# Refining a helical minibinder against FliE

The target was FliE, a flagellar hook-basal body complex protein from Burkholderiales.

Target sequence: MIDAIAGISSLTETLTAAQASATGAPNGAAFLATLEREFAKVNTDVTAAETSLQQLASGEPVELHSVMITLEQARIGVQTMIQVRNRMVEAYQDLTRMQI

Starting binder sequence: SSSSIVVLITLQTERLTRRFRRIIAILARIADDDDDDDDDDDETVREMARELAELDPDDQTGLMAALIKKIARKRESS

Predicted structure:
């Protein structure tokens, strides 16, 4: 629960920076570094889910609750990136319209 | 430039989405392998993976939970 709240705060910071970049705010390098960090985190979560499935498939004694938690972490991370992508596309389209 | 960042985000998000879709397909195969050797179940697994790609986030959680419960039930029966 507390970890989910901390993750939401980081996501909010990322989305706020994406909106600022889209409206012409100045610090694209800081936004890019934040975005790269968030992608690395999601990539780690997806990799952990792949590893958990390999263990499950091989018959290793794996707690299924741990597999479910790992899958859910990966799902949340992927959904977060989809939403960041959607907001960036919207912002880019708005900027392109304004620059014409 | 702004267009390069948008392309990068789109490509990386697509790759993550494909990886997650593959994860669910593998989970569904694991859940199904403990059932029967029926080829019709293989098609059902593929349909479930396609449906996952179109599901709302809450529905994805429900599908994953159902597959995990199916695996747990089969392991208890064995």
């Amino acid at each position: 629960m507390i970890d989910a709240i901390a993750g939401i705060s980081s996501l909010t910071e990322t989305l706020t920076a994406a909106q600022a970049s889209a409206t012409g705010a100045p610090n694209g390098a800081a936004f890019l570094a934040t975005l790269e960090r968030e992608f690395a985190k999601v990539n780690t979560d997806v990799t952990a889910a792949e590893t958990s499935l390999q263990q499950l498939a091989s018959g290793e004694p794996v707690e299924l609750h741990s597999v479910m938690i790992t899958l859910e972490q990966a799902r949340i991370g992927v959904q977060t990136m989809i939403q960041v992508r959607n907001r960036m596309v919207e912002a880019y389209q708005d900027l392109t319209r304004m620059q014409i | 430039s702004s267009s390069s960042i948008v392309v990068l985000i789109t490509l990386q998000t697509e790759r993550l989405t494909r990886r997650f879709r593959r994860i669910i397909a593998i989970l569904a195969r694991i859940a199904d392998d403990d059932d029967d050797d029926d080829d019709d179940d293989d098609e059902t697994v593929r349909e479930m993976a396609r449906e996952l790609a179109e599901l709302d986030p809450d529905d994805q959680t429900g599908l994953m939970a159902a597959l995990i419960k199916k695996i747990a039930r089969k392991r208890e029966s064995s």

All structures here were computed, and every verdict on binding came from a prediction about the interface, not from a measurement.

## The early turns of helix 1

Round 1 changed the binder's serine 4 to glycine and glutamine 12 to glutamate. The complex was predicted to form about as readily as with the starting design, which remained the reference, the design to beat. Position 4 had no steady contact with FliE in either form. Glu12 lay against target Phe39 just as Gln12 had, plausibly because the two side chains are nearly the same shape despite their different charges.

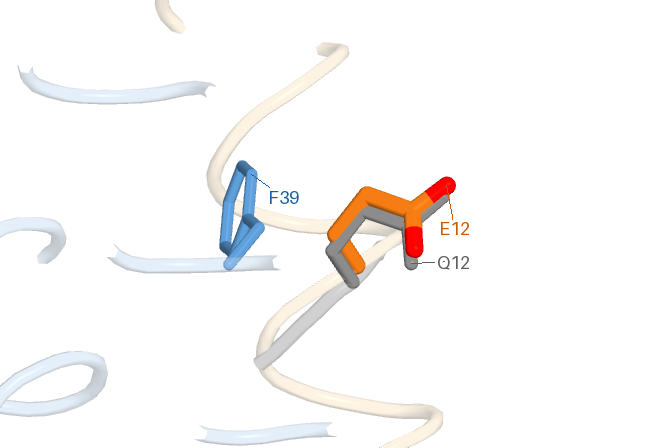
Glutamine 12 to glutamate beside target Phe39, with the old side chain in gray, the new one in orange and the target residue in blue. Dashes in these pictures mark polar contacts in a single prediction; only those that persist from model to model count as bonds in the text.

Round 2 combined isoleucine 9 to valine, glutamine 12 to glutamate and aspartate 56 to serine. The set was predicted to be beneficial for binding, and all three mutations were carried into a new reference. Val9 kept the contacts of Ile9 with target Leu35, Arg85 and Met88 and added Phe39, so a smaller branched side chain seemed to suit this largely nonpolar patch. Glu12 stayed on target Phe39, and loop position 56 made no steady contact before or after. Binder Leu16 left target Met81, and binder Pro57 lost its backbone hydrogen bond to target Arg75. No single mutation could be credited.

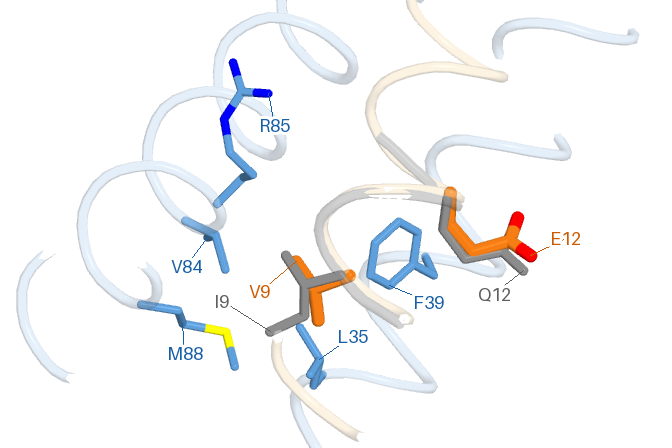
Isoleucine 9 to valine and glutamine 12 to glutamate, with target Leu35, Phe39, Val84, Arg85 and Met88.

## The middle of helices 3 and 1

Round 3 changed serine 3 to leucine and methionine 64 to glutamine. Predicted affinity fell far below that of the reference. Position 3 rested on target Tyr92 either way. In helix 3, Met64 had nestled among target Met68, Leu71, Glu72 and Arg75, whereas Gln64 only grazed the last three. Glutamine is about as long as methionine, but its polar amide was probably a poor match for a surface offering nonpolar side chains and the carbon stems of charged ones.

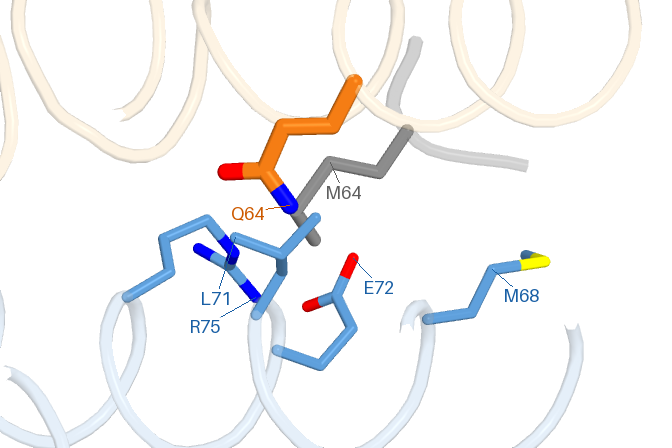
Methionine 64 to glutamine, with target Met68, Leu71, Glu72 and Arg75.

Round 4 paired threonine 10 to serine with methionine 64 to glutamine. Judged against the reference, the pair conferred greatly diminished predicted binding. Position 10 skimmed target Arg85 and Val89 in both forms, while Gln64 held no steady contact at all. As in round 3, binder Thr61 lost its hydrogen bond to target Glu72 and binder Ile30 left target Leu56, suggesting that the shared mutation loosened more than its own site.

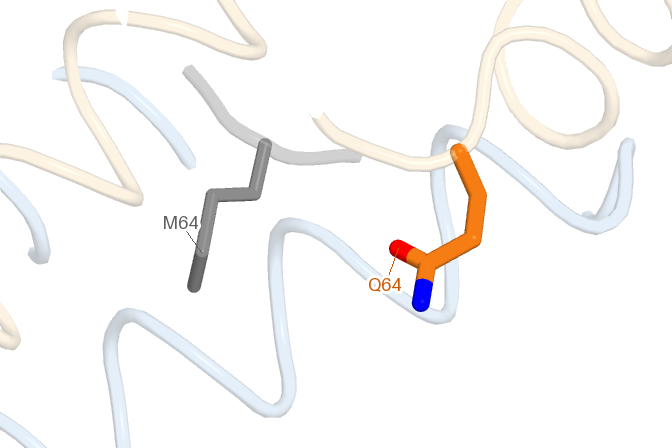
Methionine 64 to glutamine, with the old binder laid onto the new pose and no target residue close enough to draw.

Round 5 changed glutamate 14 to tyrosine and arginine 19 to glycine, both in helix 1. Under these mutations, modelled binding was far worse. Neither residue at position 14 engaged FliE steadily. Arg19, however, had hydrogen-bonded to target Asn43 and Thr47, lain along Val46 and formed a salt bridge with Glu50. Glycine retained only a faint touch on Val46. Losing that polar network was the likely cause, and glycine's flexibility may also have weakened the helix.

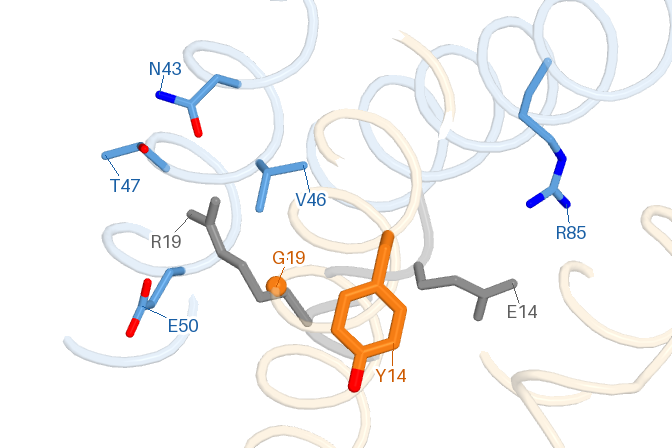
Arginine 19 to glycine and glutamate 14 to tyrosine, with target Asn43, Val46, Thr47, Glu50 and Arg85.

Round 6 brought together serine 4 to glycine, isoleucine 26 to lysine and methionine 64 to glutamine. The complex was predicted to form much less readily. Position 4 remained out of contact, and Lys26 leaned on target Leu53 as Ile26 had, presumably through its carbon chain. Gln64 again gave up target Met68 and only brushed Leu71, Glu72 and Arg75, making it the main suspect.

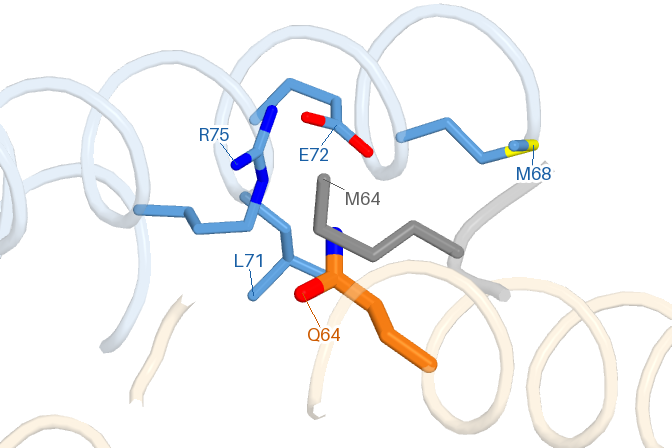
Methionine 64 to glutamine, shown with target Met68, Leu71, Glu72 and Arg75.

## The binding face of helix 1 and the end of helix 3

Round 7 changed serine 2 to histidine, glutamate 12 to phenylalanine and isoleucine 23 to tyrosine. The combination was predicted to be strongly detrimental to binding. His2 gained a contact with target Tyr92, and Phe12 reached target Met81 as well as Phe39. Ile23 had sat against target Ala49, Glu50 and Leu53; Tyr23 traded Ala49 for Val46 and hydrogen-bonded to Glu50. Meanwhile, binder Leu16 left target Phe39, binder Ile26 left target Leu53, and binder Arg19 lost its hydrogen bond to target Thr47. The bulky rings may have made their contacts at their neighbors' expense.

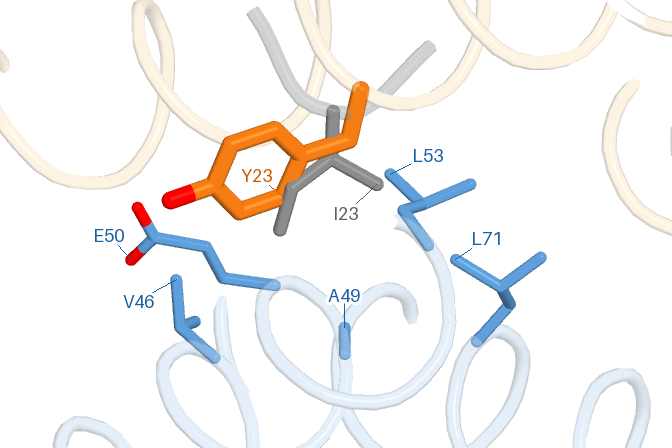
Isoleucine 23 to tyrosine, with target Val46, Ala49, Glu50, Leu53 and Leu71.

Round 8 changed serine 2 to asparagine, isoleucine 23 to lysine and alanine 65 to methionine. Computed affinity dropped steeply relative to the reference. Asn2 made no steady contact, and position 65 touched target Met68 in both forms. Lys23 formed a salt bridge with target Glu50 but, like tyrosine, lost Ala49. These two rounds suggested that a compact nonpolar fit at position 23 mattered more than an added polar bond, although neither isolated that position.

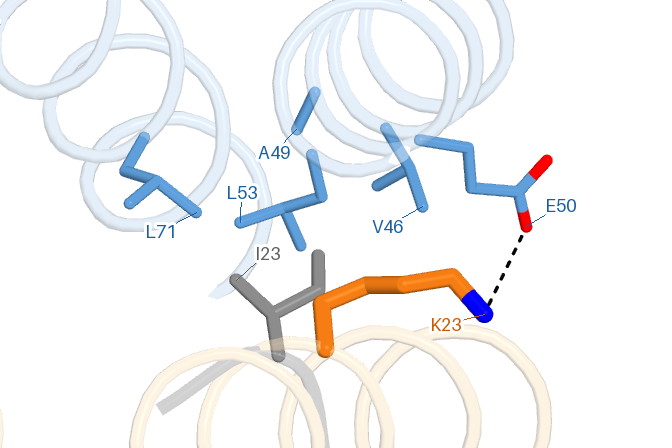
Isoleucine 23 to lysine, with target Val46, Ala49, Glu50, Leu53 and Leu71.

Round 9 changed the binder's valine 9 to tyrosine and arginine 75 to phenylalanine. Against the reference, they conferred much weaker predicted binding. Tyr9 reached target Met81 and Val84 but lost Phe39. Near the end of helix 3, binder Arg75 had hydrogen-bonded to the backbone of target Val62 and rested on target Leu64. Phe75 kept Leu64 and added target Leu56, but its ring could not donate that bond. Either crowding at position 9 or the missing bond could have been responsible.

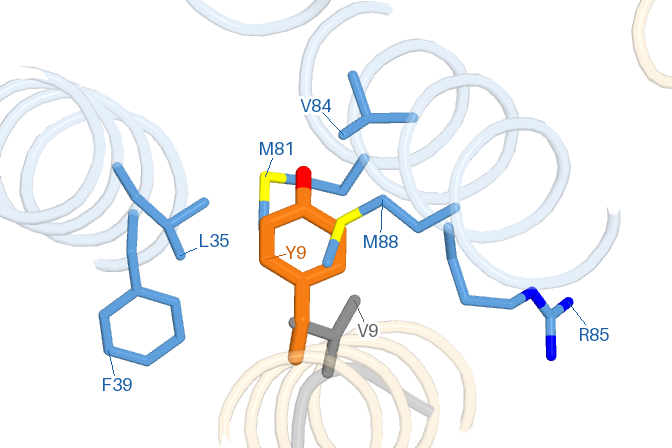
Valine 9 to tyrosine, with target Leu35, Phe39, Met81, Val84, Arg85 and Met88.

Round 10 changed the binder's serine 3 to proline, phenylalanine 20 to tyrosine and arginine 75 to isoleucine. With these in place, binding was expected to be far worse. Pro3 still met target Tyr92, and Tyr20 kept the contacts of Phe20 with target Ala74, Arg75 and Val78, though its hydroxyl may have been costly to bury. Ile75 touched target Leu56 in place of Leu64, and the bond to target Val62 disappeared again. Binder Met64 and Ile71 also lost target Met68 and Leu64, respectively, hinting at a less well seated helix 3.

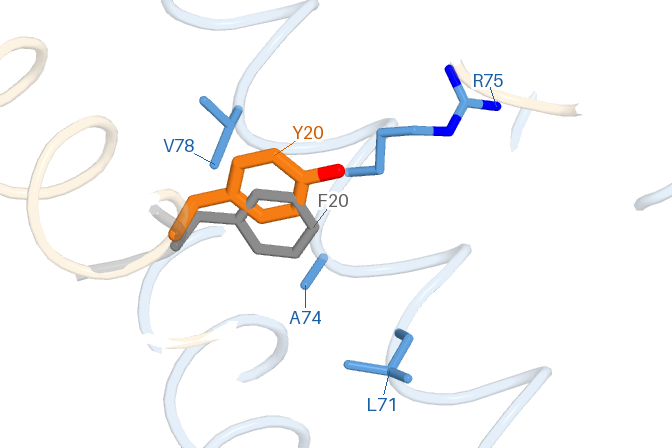
Phenylalanine 20 to tyrosine, with target Leu71, Ala74, Arg75 and Val78.

## The edges of the interface

Round 11 paired serine 4 to glycine with threonine 10 to serine. The complex was predicted to form about as readily as before, and the reference was kept. Position 4 stayed out of contact, and Ser10 brushed target Arg85 and Val89 as lightly as Thr10 had. This tolerance pointed back to Gln64 as the probable cause of the loss in round 4.

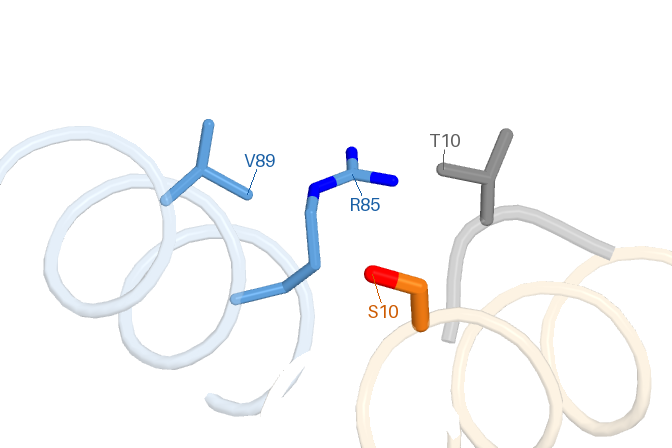
Threonine 10 to serine, with target Arg85 and Val89.

Round 12 changed glutamate 12 to arginine, glutamine 60 to serine and isoleucine 71 to valine. Relative to the reference, the set was predicted to be detrimental to binding. Arg12 kept target Phe39 and gained a salt bridge with target Glu36. Both shortened side chains, however, lost their grip: Ser60 hardly reached target Arg75, and Val71 left target Leu64 and only grazed Leu56. The hydrogen bonds from binder Thr61 to target Arg75 and from binder Arg75 to target Val62 also went. The new salt bridge apparently could not offset the losses along helix 3.

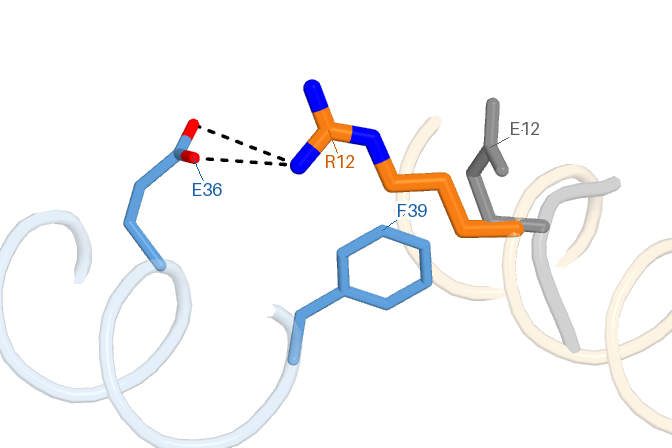
Glutamate 12 to arginine, with target Glu36 and Phe39.

Round 13 changed serine 3 to leucine and aspartate 32 to leucine. Predicted affinity rose, and both mutations joined those of round 2 in a new reference. Leu3 lay on target Tyr92 as Ser3 had, perhaps offering the ring more nonpolar surface. Position 32 had no steady target contact in either form, although leucine generally favors a helix more than aspartate does. With the contact partners unchanged, the gain had no clear explanation and could not be assigned to either mutation.

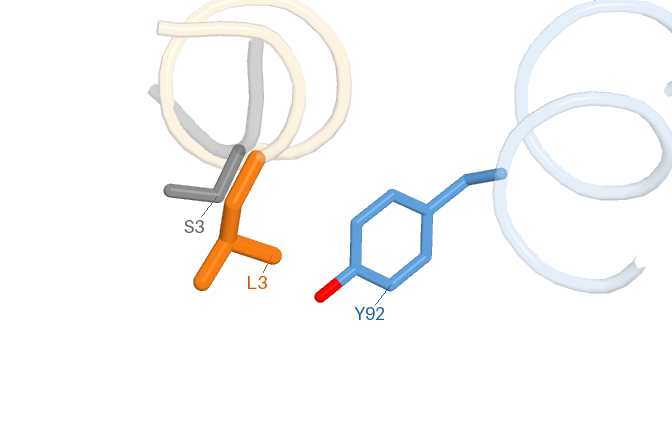
Serine 3 to leucine beside target Tyr92.

## Along the face of helix 3

Round 14 changed the binder's threonine 61 to tyrosine, alanine 65 to methionine and arginine 75 to aspartate. Compared with the new reference, they conferred sharply diminished modelled binding. Thr61 had hydrogen-bonded to target Glu72 and Arg75; Tyr61 lay against target Met68 and Glu72 without those bonds. Met65 made fuller contact with target Met68 than alanine had. Asp75, short and unable to donate a side-chain hydrogen bond, lost target Val62 and scarcely reached Leu64. The added bulk seemed a poor substitute for the polar links.

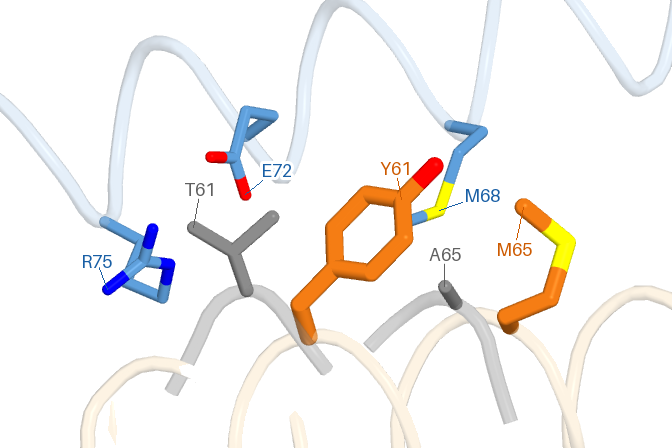
Threonine 61 to tyrosine and alanine 65 to methionine, with target Met68, Glu72 and Arg75.

Round 15 changed methionine 64 to valine and isoleucine 71 to valine. Under this pair, predicted binding was much worse. Val71 held on to target Leu56 and Leu64 this time. Val64 kept only target Leu71, losing Met68, Glu72 and Arg75. Nonpolar character alone therefore seemed insufficient at position 64, where the reach of methionine probably mattered too.

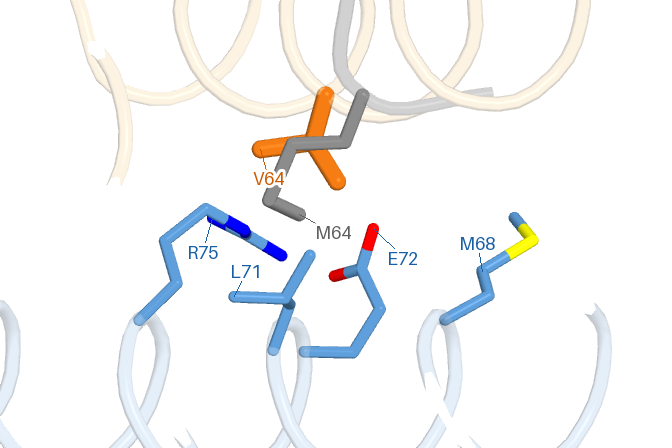
Methionine 64 to valine, with target Met68, Leu71, Glu72 and Arg75.

Round 16 combined serine 4 to glycine, threonine 61 to alanine and methionine 64 to glutamine. The complex was expected to form far less readily. Gly4 again made no steady contact. Ala61 touched target Arg75 but lacked the hydroxyl for threonine's hydrogen bonds, and Gln64 only skimmed target Leu71, Glu72 and Arg75. Adjacent turns of helix 3 thus appeared to lose their hold together.

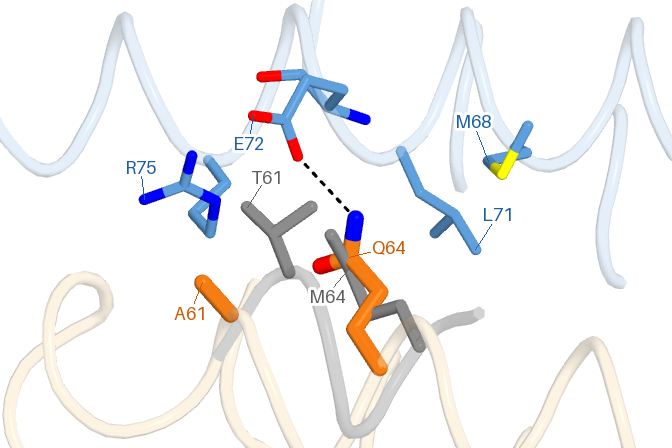
Methionine 64 to glutamine and threonine 61 to alanine, with target Met68, Leu71, Glu72 and Arg75.

Round 17 changed serine 4 to glycine, methionine 64 to glutamine and isoleucine 68 to methionine. The set was computed to be highly detrimental to binding. Position 4 stayed clear of FliE. The binder's new Met68 kept isoleucine's contacts with target Val67, Met68 and Leu71 and added Leu64. Gln64 rested on target Leu71 and hydrogen-bonded to Glu72, but binder Thr61 lost its hold on that glutamate. A methionine one turn away evidently did not make up for the one removed.

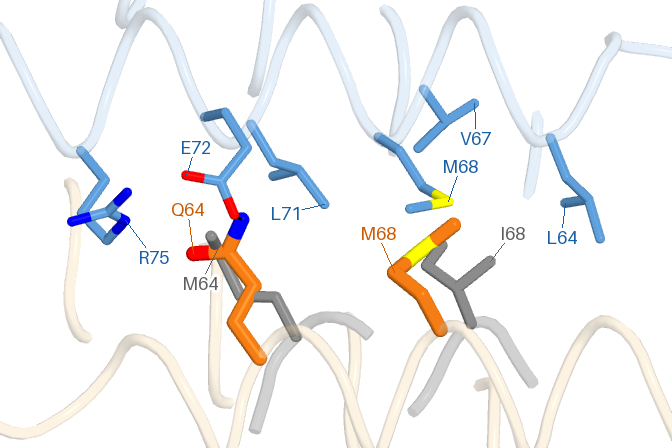
Isoleucine 68 to methionine and methionine 64 to glutamine, with target Leu64, Val67, Met68, Leu71, Glu72 and Arg75.

Round 18 paired threonine 13 to valine with methionine 64 to glutamine. Modelled affinity fell a long way below the reference. In helix 1, Val13, similar to threonine in shape but nonpolar, kept target Met81, Ile82 and Arg85 and added Phe39. Gln64 again met target Leu71 and bonded to Glu72 while losing Met68 and Arg75. Any benefit of Val13 could not be separated from the likely cost of Gln64.

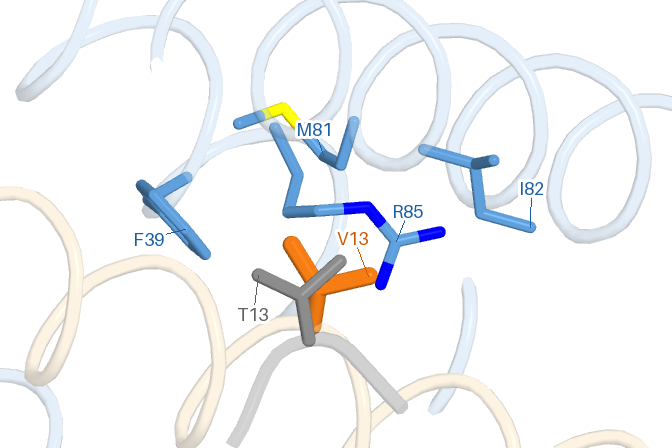
Threonine 13 to valine, with target Phe39, Met81, Ile82 and Arg85.

Round 19 changed threonine 61 to alanine and methionine 64 to glutamine. Judged against the reference, they conferred far poorer predicted binding. Ala61 made only glancing contact with target Glu72 and Arg75, and Gln64 retained just target Leu71. Binder Pro57 regained its backbone hydrogen bond to target Arg75, but binder Ile68 left target Leu71. The result echoed round 16, indicating that a large loss did not require Gly4.

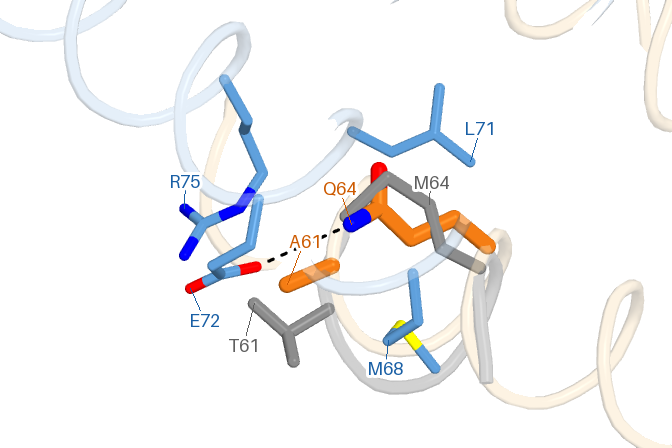
Methionine 64 to glutamine and threonine 61 to alanine, shown with target Met68, Leu71, Glu72 and Arg75.

## The interface as a whole

The best design was the reference from round 13, predicted to bind far better than the start. It carried serine 3 to leucine, isoleucine 9 to valine, glutamine 12 to glutamate, aspartate 32 to leucine and aspartate 56 to serine.

Final binder sequence: SSLSIVVLVTLETERLTRRFRRIIAILARIALDDDDDDDDDDETVREMARELAELSPDDQTGLMAALIKKIARKRESS

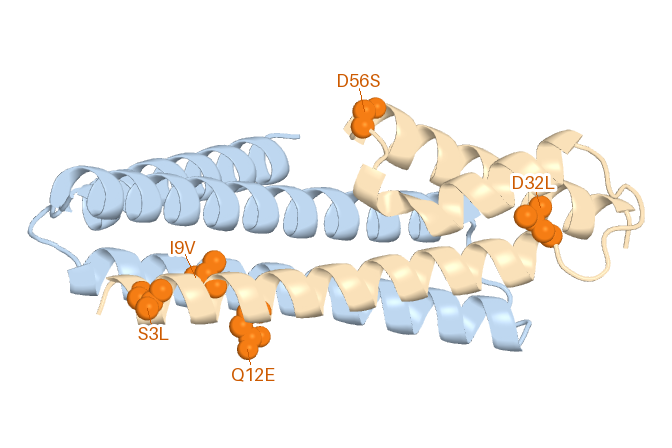
The final complex, with the target in pale blue, the binder in pale orange and the side chains that differ from the start as orange spheres.

Along helix 1, the predictions favored a mostly nonpolar face: Leu3 on target Tyr92, a compact Val9 by target Leu35 and Met88, Phe20 against target Ala74 and Val78, and Ile23 by target Ala49 and Leu53. Within that face, they favored the long, positive Arg19 for linking target Asn43, Thr47 and Glu50.

Along helix 3, the most consistent preference was for the long, flexible, nonpolar Met64. Around it, the predictions favored the small hydroxyl-bearing Thr61 for target Glu72 and Arg75, isoleucines at 68 and 71 for the neighboring nonpolar surface, and binder Arg75 as a hydrogen-bond donor to the backbone of target Val62.

Small substitutions at binder positions 4 and 10 were tolerated. The predictions disfavored designs with a polar or short residue at 64, tyrosine at 9 or 20, a bulky or charged residue at 23, or lost hydrogen bonds at 19, 61 or 75, even when new contacts appeared. Because the mutations came in groups, each of these preferences remained an inference.